# Minibinder design against Vibrio acyl-CoA thioesterase

The target is an acyl-CoA thioesterase from Vibrio.

Target sequence: MELLQDYPIITEIPVAWGEMDALNHVNNVVYFRYFETARLDYFAGLELMEEMATTGIGPVLSETQCRYKLPVTYPDTLLVGSRVTAIEEDRFTMEYQIVSKKLGKVTTVGEATVVMFDFKKQQKARVPERLRNAISATESNT

Starting binder sequence: SNMSYKEETLRNISDFLRDQGWSWSDVEFIVETPDGEEVRAENREELEEVLDEYGEEELSFWIRRKNV

The predicted pose of the binder on its target:
Amino acid sequence: MELLQDYPIITEIPVAWGEMDALNHVNNVVYFRYFETARLDYFAGLELMEEMATTGIGPVLSETQCRYKLPVTYPDTLLVGSRVTAIEEDRFTMEYQIVSKKLGKVTTVGEATVVMFDFKKQQKARVPERLRNAISATESNT
Amino acid sequence: SNMSYKEETLRNISDFLRDQGWSWSDVEFIVETPDGEEVRAENREELEEVLDEYGEEELSFWIRRKNV
Repeated sequence: MELLQDYPIITEIPVAWGEMDALNHVNNVVYFRYFETARLDYFAGLELMEEMATTGIGPVLSETQCRYKLPVTYPDTLLVGSRVTAIEEDRFTMEYQIVSKKLGKVTTVGEATVVMFDFKKQQKARVPERLRNAISATESNT
Repeated sequence: SNMSYKEETLRNISDFLRDQGWSWSDVEFIVETPDGEEVRAENREELEEVLDEYGEEELSFWIRRKNV
């Protein structure tokens, strides 16, 4: 899809009726859950959670943001693009873009900051070189 | 449902925080108002005041952990 051509990972999410609120569209907080689903889909391609199970070093969310362009209403199916736009020593930044299949338009954009954390030592950790390379390879496939 | 936009928003935030393993005390909010200003809400009560002021407007906001 051209609206998501810069996003290497695209996650398909059907809108649930219960996600609608009193304003008759998807509640604004629900979009953070859509970003989370897309983030985990991105991570699956990196085998990040498997690496965390072995090393004790894994991702923690430190910040997430959502900006709304158009409301989403049930029924709909969302295409959530996710990408990494910056990698630093101990963290990386993800961006999201949501396209509504019903509207054929971008409805929502978002961000998340993911910090690598050593759960055994209870402190921040460096982004492992394997993970940095895997992210770079994923982003090269767009 | 008879649940207001504010009540549904707060419930959705509570559910999101619980799924992350966070409490309301672990986070702060930055809300972009319809006027284009950013307002910081450091706890649930301050966020409730922002939601009261702007009523049924869909607000863009950040959720940020205080200690990460």

All structures and binding effects described here are computed, and none has been measured.

Step 1. E56H leaves predicted binding essentially unchanged. Binder position 56 lies in a loop and only grazes target L23, whether it is glutamate or histidine, so the negative charge appears to contribute little. The starting design remains the incumbent.

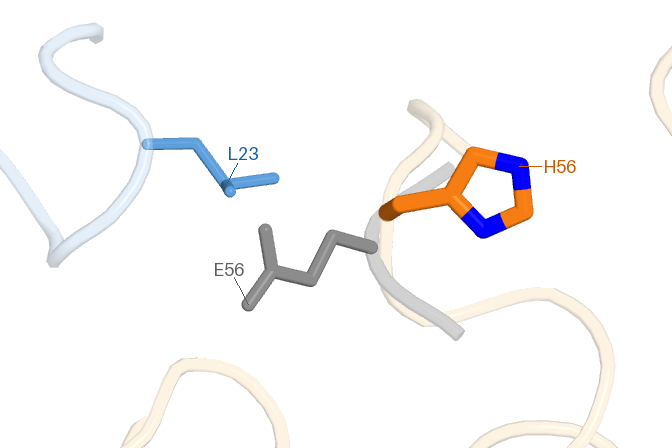
E56H near target L23, with the old side chain in gray, the new one in orange and the target in blue. Only one of the repeated predictions is pictured each time, with dashes for its possible hydrogen bonds; the discussion ignores those that don't recur across predictions.

Step 2. E32M is predicted to be tolerated, without improving on the incumbent. E32, in the binder's first strand, forms a salt bridge with target R67, whereas methionine finds no lasting partner. The ion pair seems dispensable, but the substitution brings no gain and is not kept.

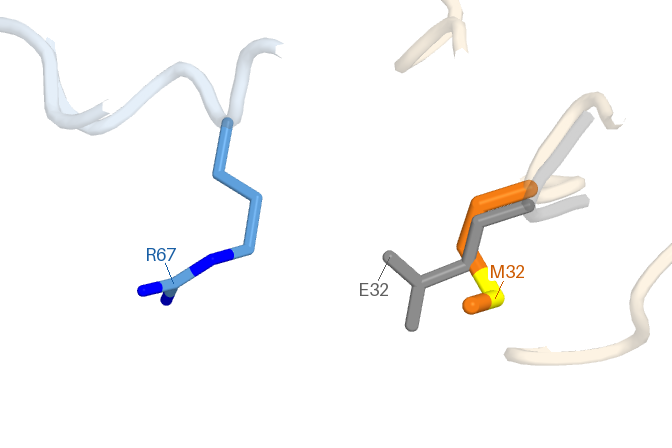
E32M beside target R67.

Step 3. With T9V, the modelled interaction gets weaker, and threonine stays. T9, in the binder's first helix, hydrogen-bonds to target N27. Valine is similar in shape but has no hydroxyl, and merely brushes target N27, N28 and V29. The missing bond is the likely cause, although binder W62 also loses its hydrogen bond to target Q65.

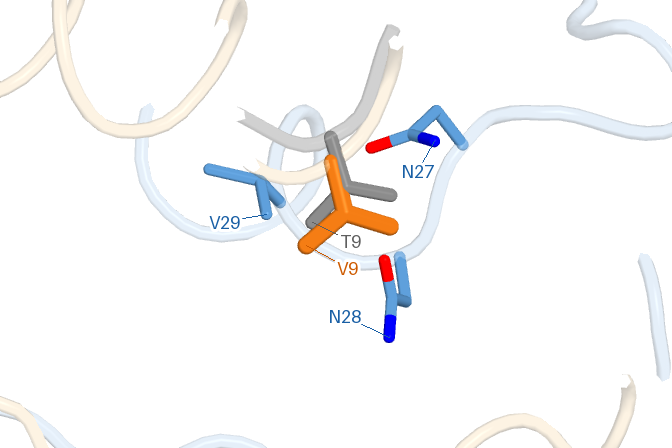
T9V with target N27, N28 and V29.

Step 4. Predicted binding is about the same with S4D. Both serine and aspartate, in the binder's N-terminal loop, make only glancing contact with target A22, which offers no charged partner for a carboxylate. The incumbent stands.

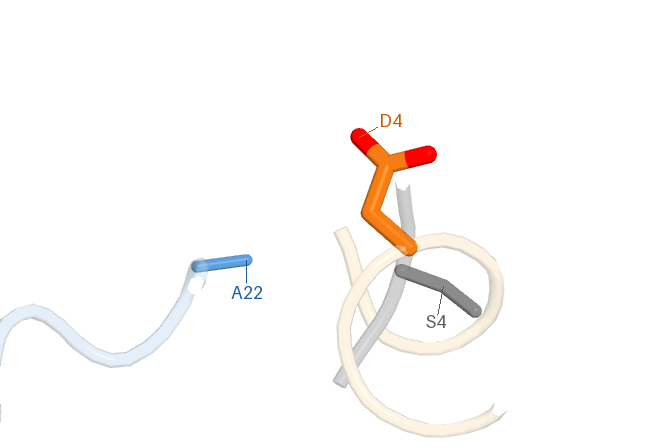
S4D near target A22.

Step 5. R65L improves predicted binding. Position 65, in the binder's third strand, keeps its backbone hydrogen bonding with target S62, and leucine adds side-chain packing against that residue. Binder Q20 also comes to rest on target L61, and binder W22 on target S62. A compact nonpolar side chain may let this region fit more closely than a long, charged one does. R65L joins the incumbent.

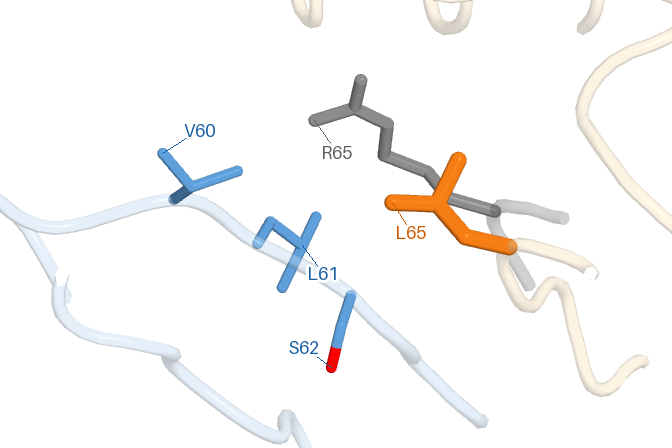
R65L alongside target V60, L61 and S62.

Step 6. Computed binding goes down sharply with N12T, which is discarded. N12, in the binder's first helix, hydrogen-bonds to target N27 and lies against target V29. Threonine retains only the V29 contact. Its hydroxyl probably cannot reach as far as the asparagine amide, and its branched side chain is also less suited to a helix.

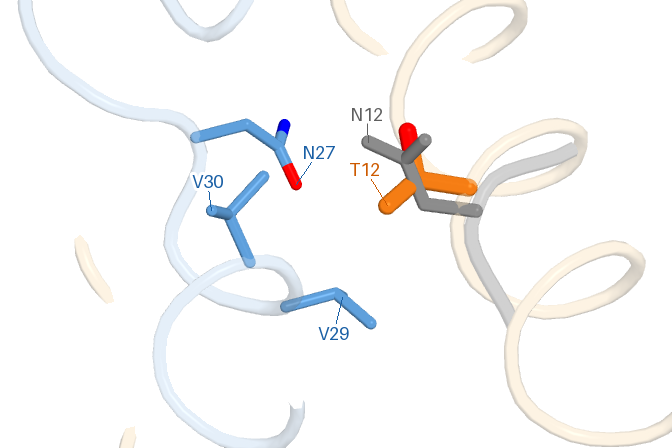
N12T with target N27, V29 and V30.

Step 7. R64M is predicted to be damaging. Arginine and methionine both lie against target E63 from the binder's third strand, so the contacts alone do not explain the difference. A plausible reading is that positive charge helps beside this glutamate, even without a salt bridge. The incumbent keeps R64.

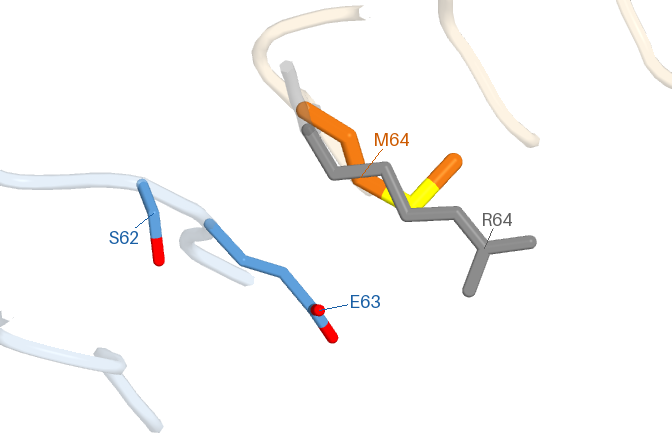
R64M opposite target S62 and E63.

Step 8. M3L makes no real difference to predicted binding and is not adopted. This position in the binder's N-terminal loop hardly reaches target A22 with either side chain, so exchanging one hydrophobic residue for another alters little at the interface.

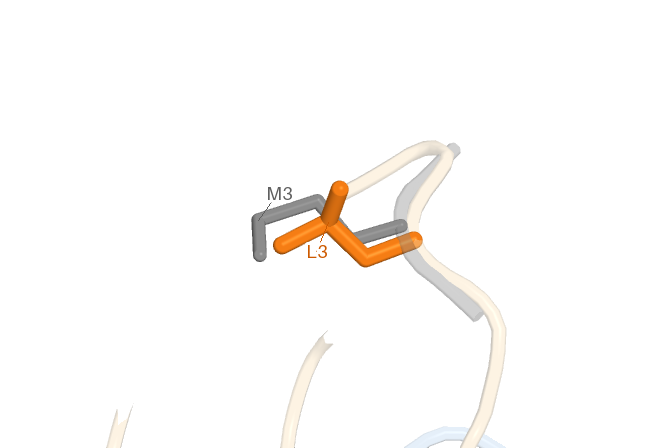
M3L, with no target residue close enough to be drawn.

Step 9. W22H leaves computed binding roughly level. The tryptophan, in a binder loop, covers target L61 and S62, while the smaller histidine only skims L61. Binder Q20 also loses its contact with L61, and binder V68 gains one with target V115. Either these changes offset each other or the large ring contributes little. W22 stays.

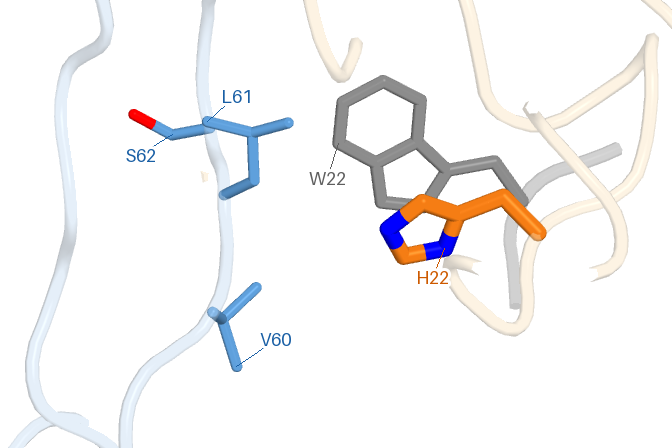
W22H next to target V60, L61 and S62.

Step 10. I63F makes predicted binding stronger and enters the incumbent. In the binder's third strand, I63 leans on target F32 and forms backbone hydrogen bonding with target T64. Phenylalanine preserves both and also packs against T64, suggesting that the ring fills this space better. Elsewhere, binder R64 gains a salt bridge with target E63, and binder E58 replaces Y5 as a hydrogen-bond partner of target N28. Binder D19 now sits near the similarly charged target E36, which evidently does not cancel the gain.

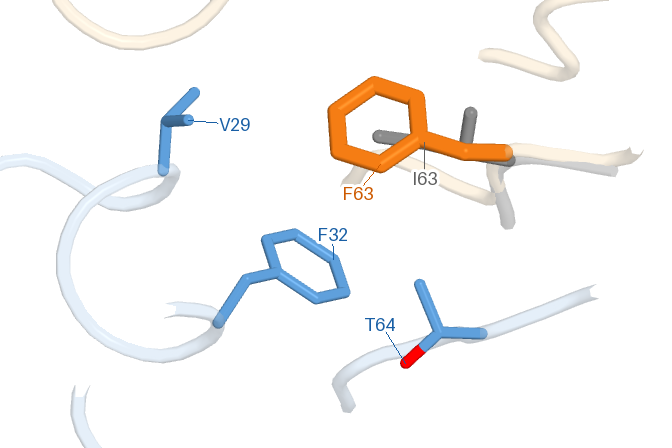
I63F among target V29, F32 and T64.

Step 11. Predicted binding is reduced by F63T, so F63 stays. Threonine maintains the backbone link to target T64 but loses the packing on both T64 and target F32. A small polar residue probably leaves this site underfilled. Nearby contacts also shift: binder W62 moves its hydrogen bond from target E63 to Q65, and binder E58 lets go of target N28.

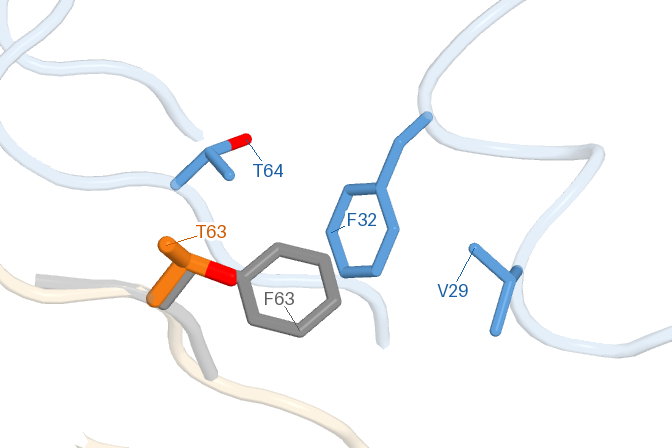
F63T in the site formed by target V29, F32 and T64.

Step 12. The modelled interaction gets weaker with N12K, and the incumbent is retained. Lysine stretches across target N27, V29 and V30 but does not reproduce the hydrogen bond from binder N12 to N27. Binder E58 also loses its bond to target N28. Threonine and lysine both give up the N27 bond, which points to its importance, and lysine's broader packing may explain why it costs less.

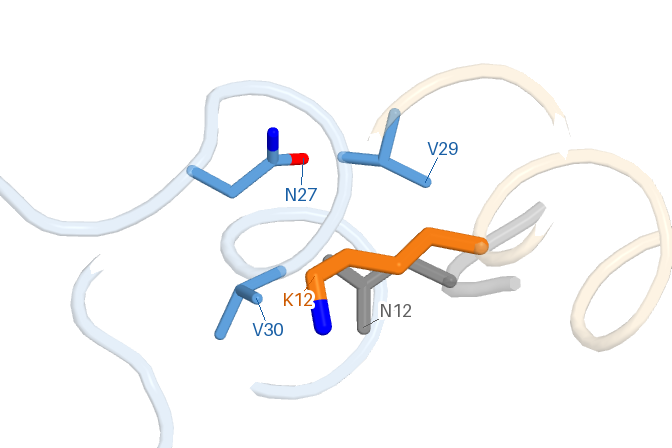
N12K against target N27, V29 and V30.

Step 13. With F63V, computed binding goes down. Valine still touches target F32 and keeps the backbone link to target T64, but the side-chain contact with T64 disappears. Binder E58 also loses hydrogen bonds to target H25 and N28, while binder Y5 regains one to N28. Nonpolar character alone seems insufficient at position 63, and the incumbent keeps phenylalanine.

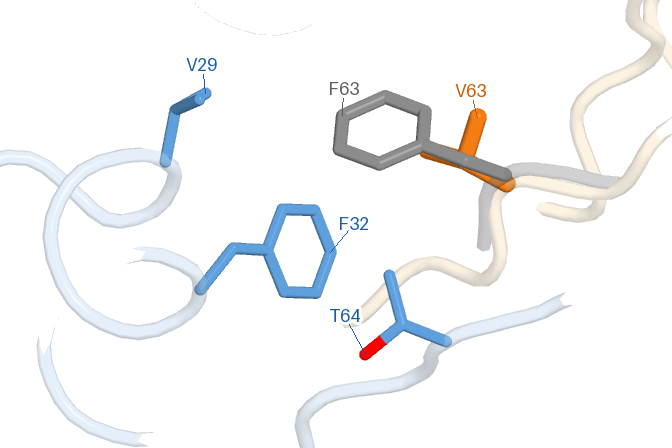
F63V facing target V29, F32 and T64.

Step 14. F16A is predicted to be severely damaging and is dropped. From the binder's first helix, F16 rests on target F32, L61 and T64, spanning a target helix and strand. The alanine variant yields no reliable bound arrangement, so its contacts cannot be described. Removing the ring probably takes away a central hydrophobic anchor.

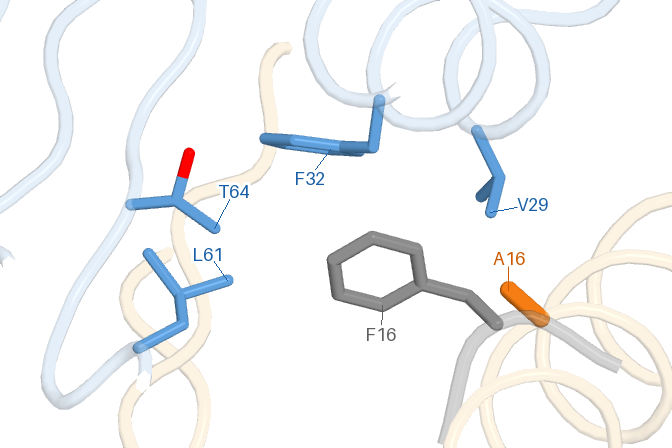
F16A with target V29, F32, L61 and T64.

Step 15. W62R is predicted to be advantageous and is carried forward. W62, in the binder's third strand, lies over target E63 and Q65 and hydrogen-bonds to E63. Arginine covers the same two residues and forms a salt bridge with E63. This polar, acidic patch appears to prefer a long cationic side chain to an aromatic one.

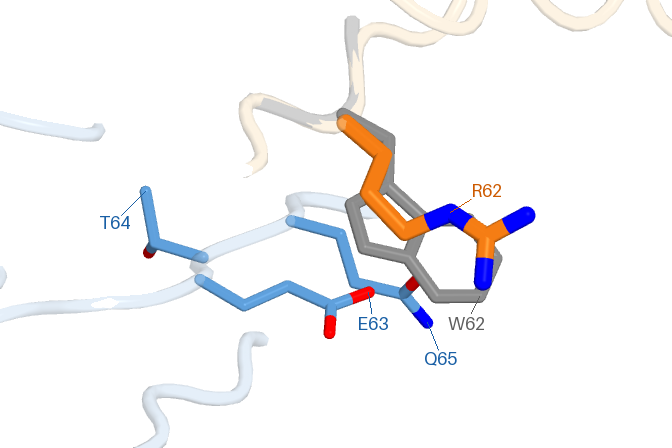
W62R across from target E63, T64 and Q65.

Step 16. F63I, which restores the starting residue, makes predicted binding weaker. Isoleucine keeps the contact with target F32 and the backbone link to target T64, but no longer packs on T64. Binder Y5 recovers its hydrogen bond to target N28 without making up the difference. The result agrees with step 10 and suggests that the ring's advantage persists alongside binder R62. F63 remains.

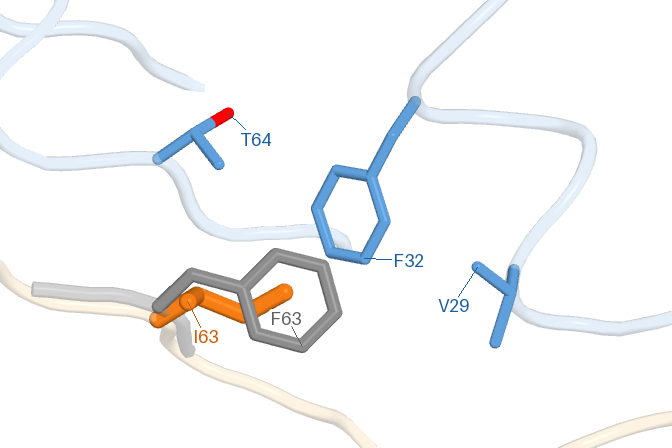
F63I beside target V29, F32 and T64.

Step 17. Predicted binding is effectively unchanged by R64K, and the incumbent stands. Lysine still lies against target E63 but lacks the salt bridge that binder R64 makes. Since methionine is unfavorable here and lysine is tolerated, nearby positive charge may matter more than that particular bridge, though the two were tried in different incumbents.

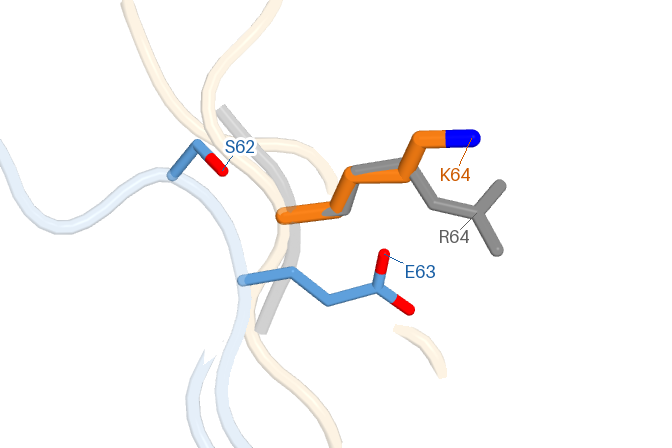
R64K near target S62 and E63.

The best design is the incumbent from step 15, which carries W62R/I63F/R65L. Its predicted binding is much stronger than that of the starting design, and its interface is modelled with confidence.

Final binder sequence: SNMSYKEETLRNISDFLRDQGWSWSDVEFIVETPDGEEVRAENREELEEVLDEYGEEELSFRFRLKNV

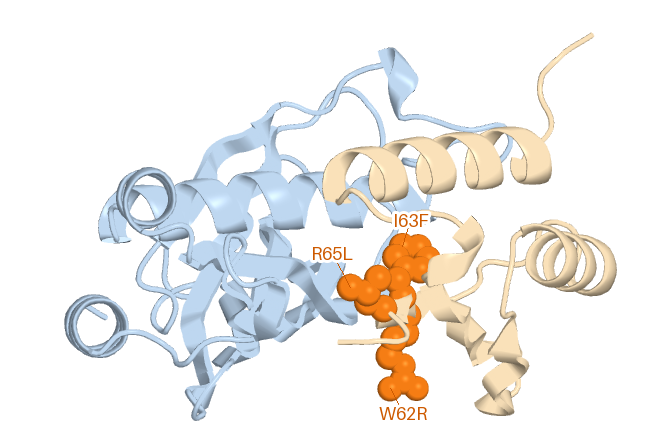
The final complex, with the target in pale blue, the binder in pale orange and the side chains that differ from the start as orange spheres.

The predictions favor a binder that pairs a strand with the target backbone at S62 and T64 and sets aromatic rings against target F32. Phenylalanine is preferred at binder positions 16 and 63. Avoid alanine at 16, which has a large predicted cost, and the smaller, branched isoleucine, valine and threonine at 63.

Target N27 appears to need hydrogen-bond partners, supplied by binder T9 and N12. Avoid replacements that keep only shape or packing there. Around target E63, the predictions favor positive charge: arginine at binder position 62, and arginine or lysine, but not methionine, at 64. That preference is local, since leucine does better than arginine at binder position 65, against target S62.

Binder positions 3, 4, 22, 32 and 56 each tolerate the one substitution tried and look less critical to predicted binding.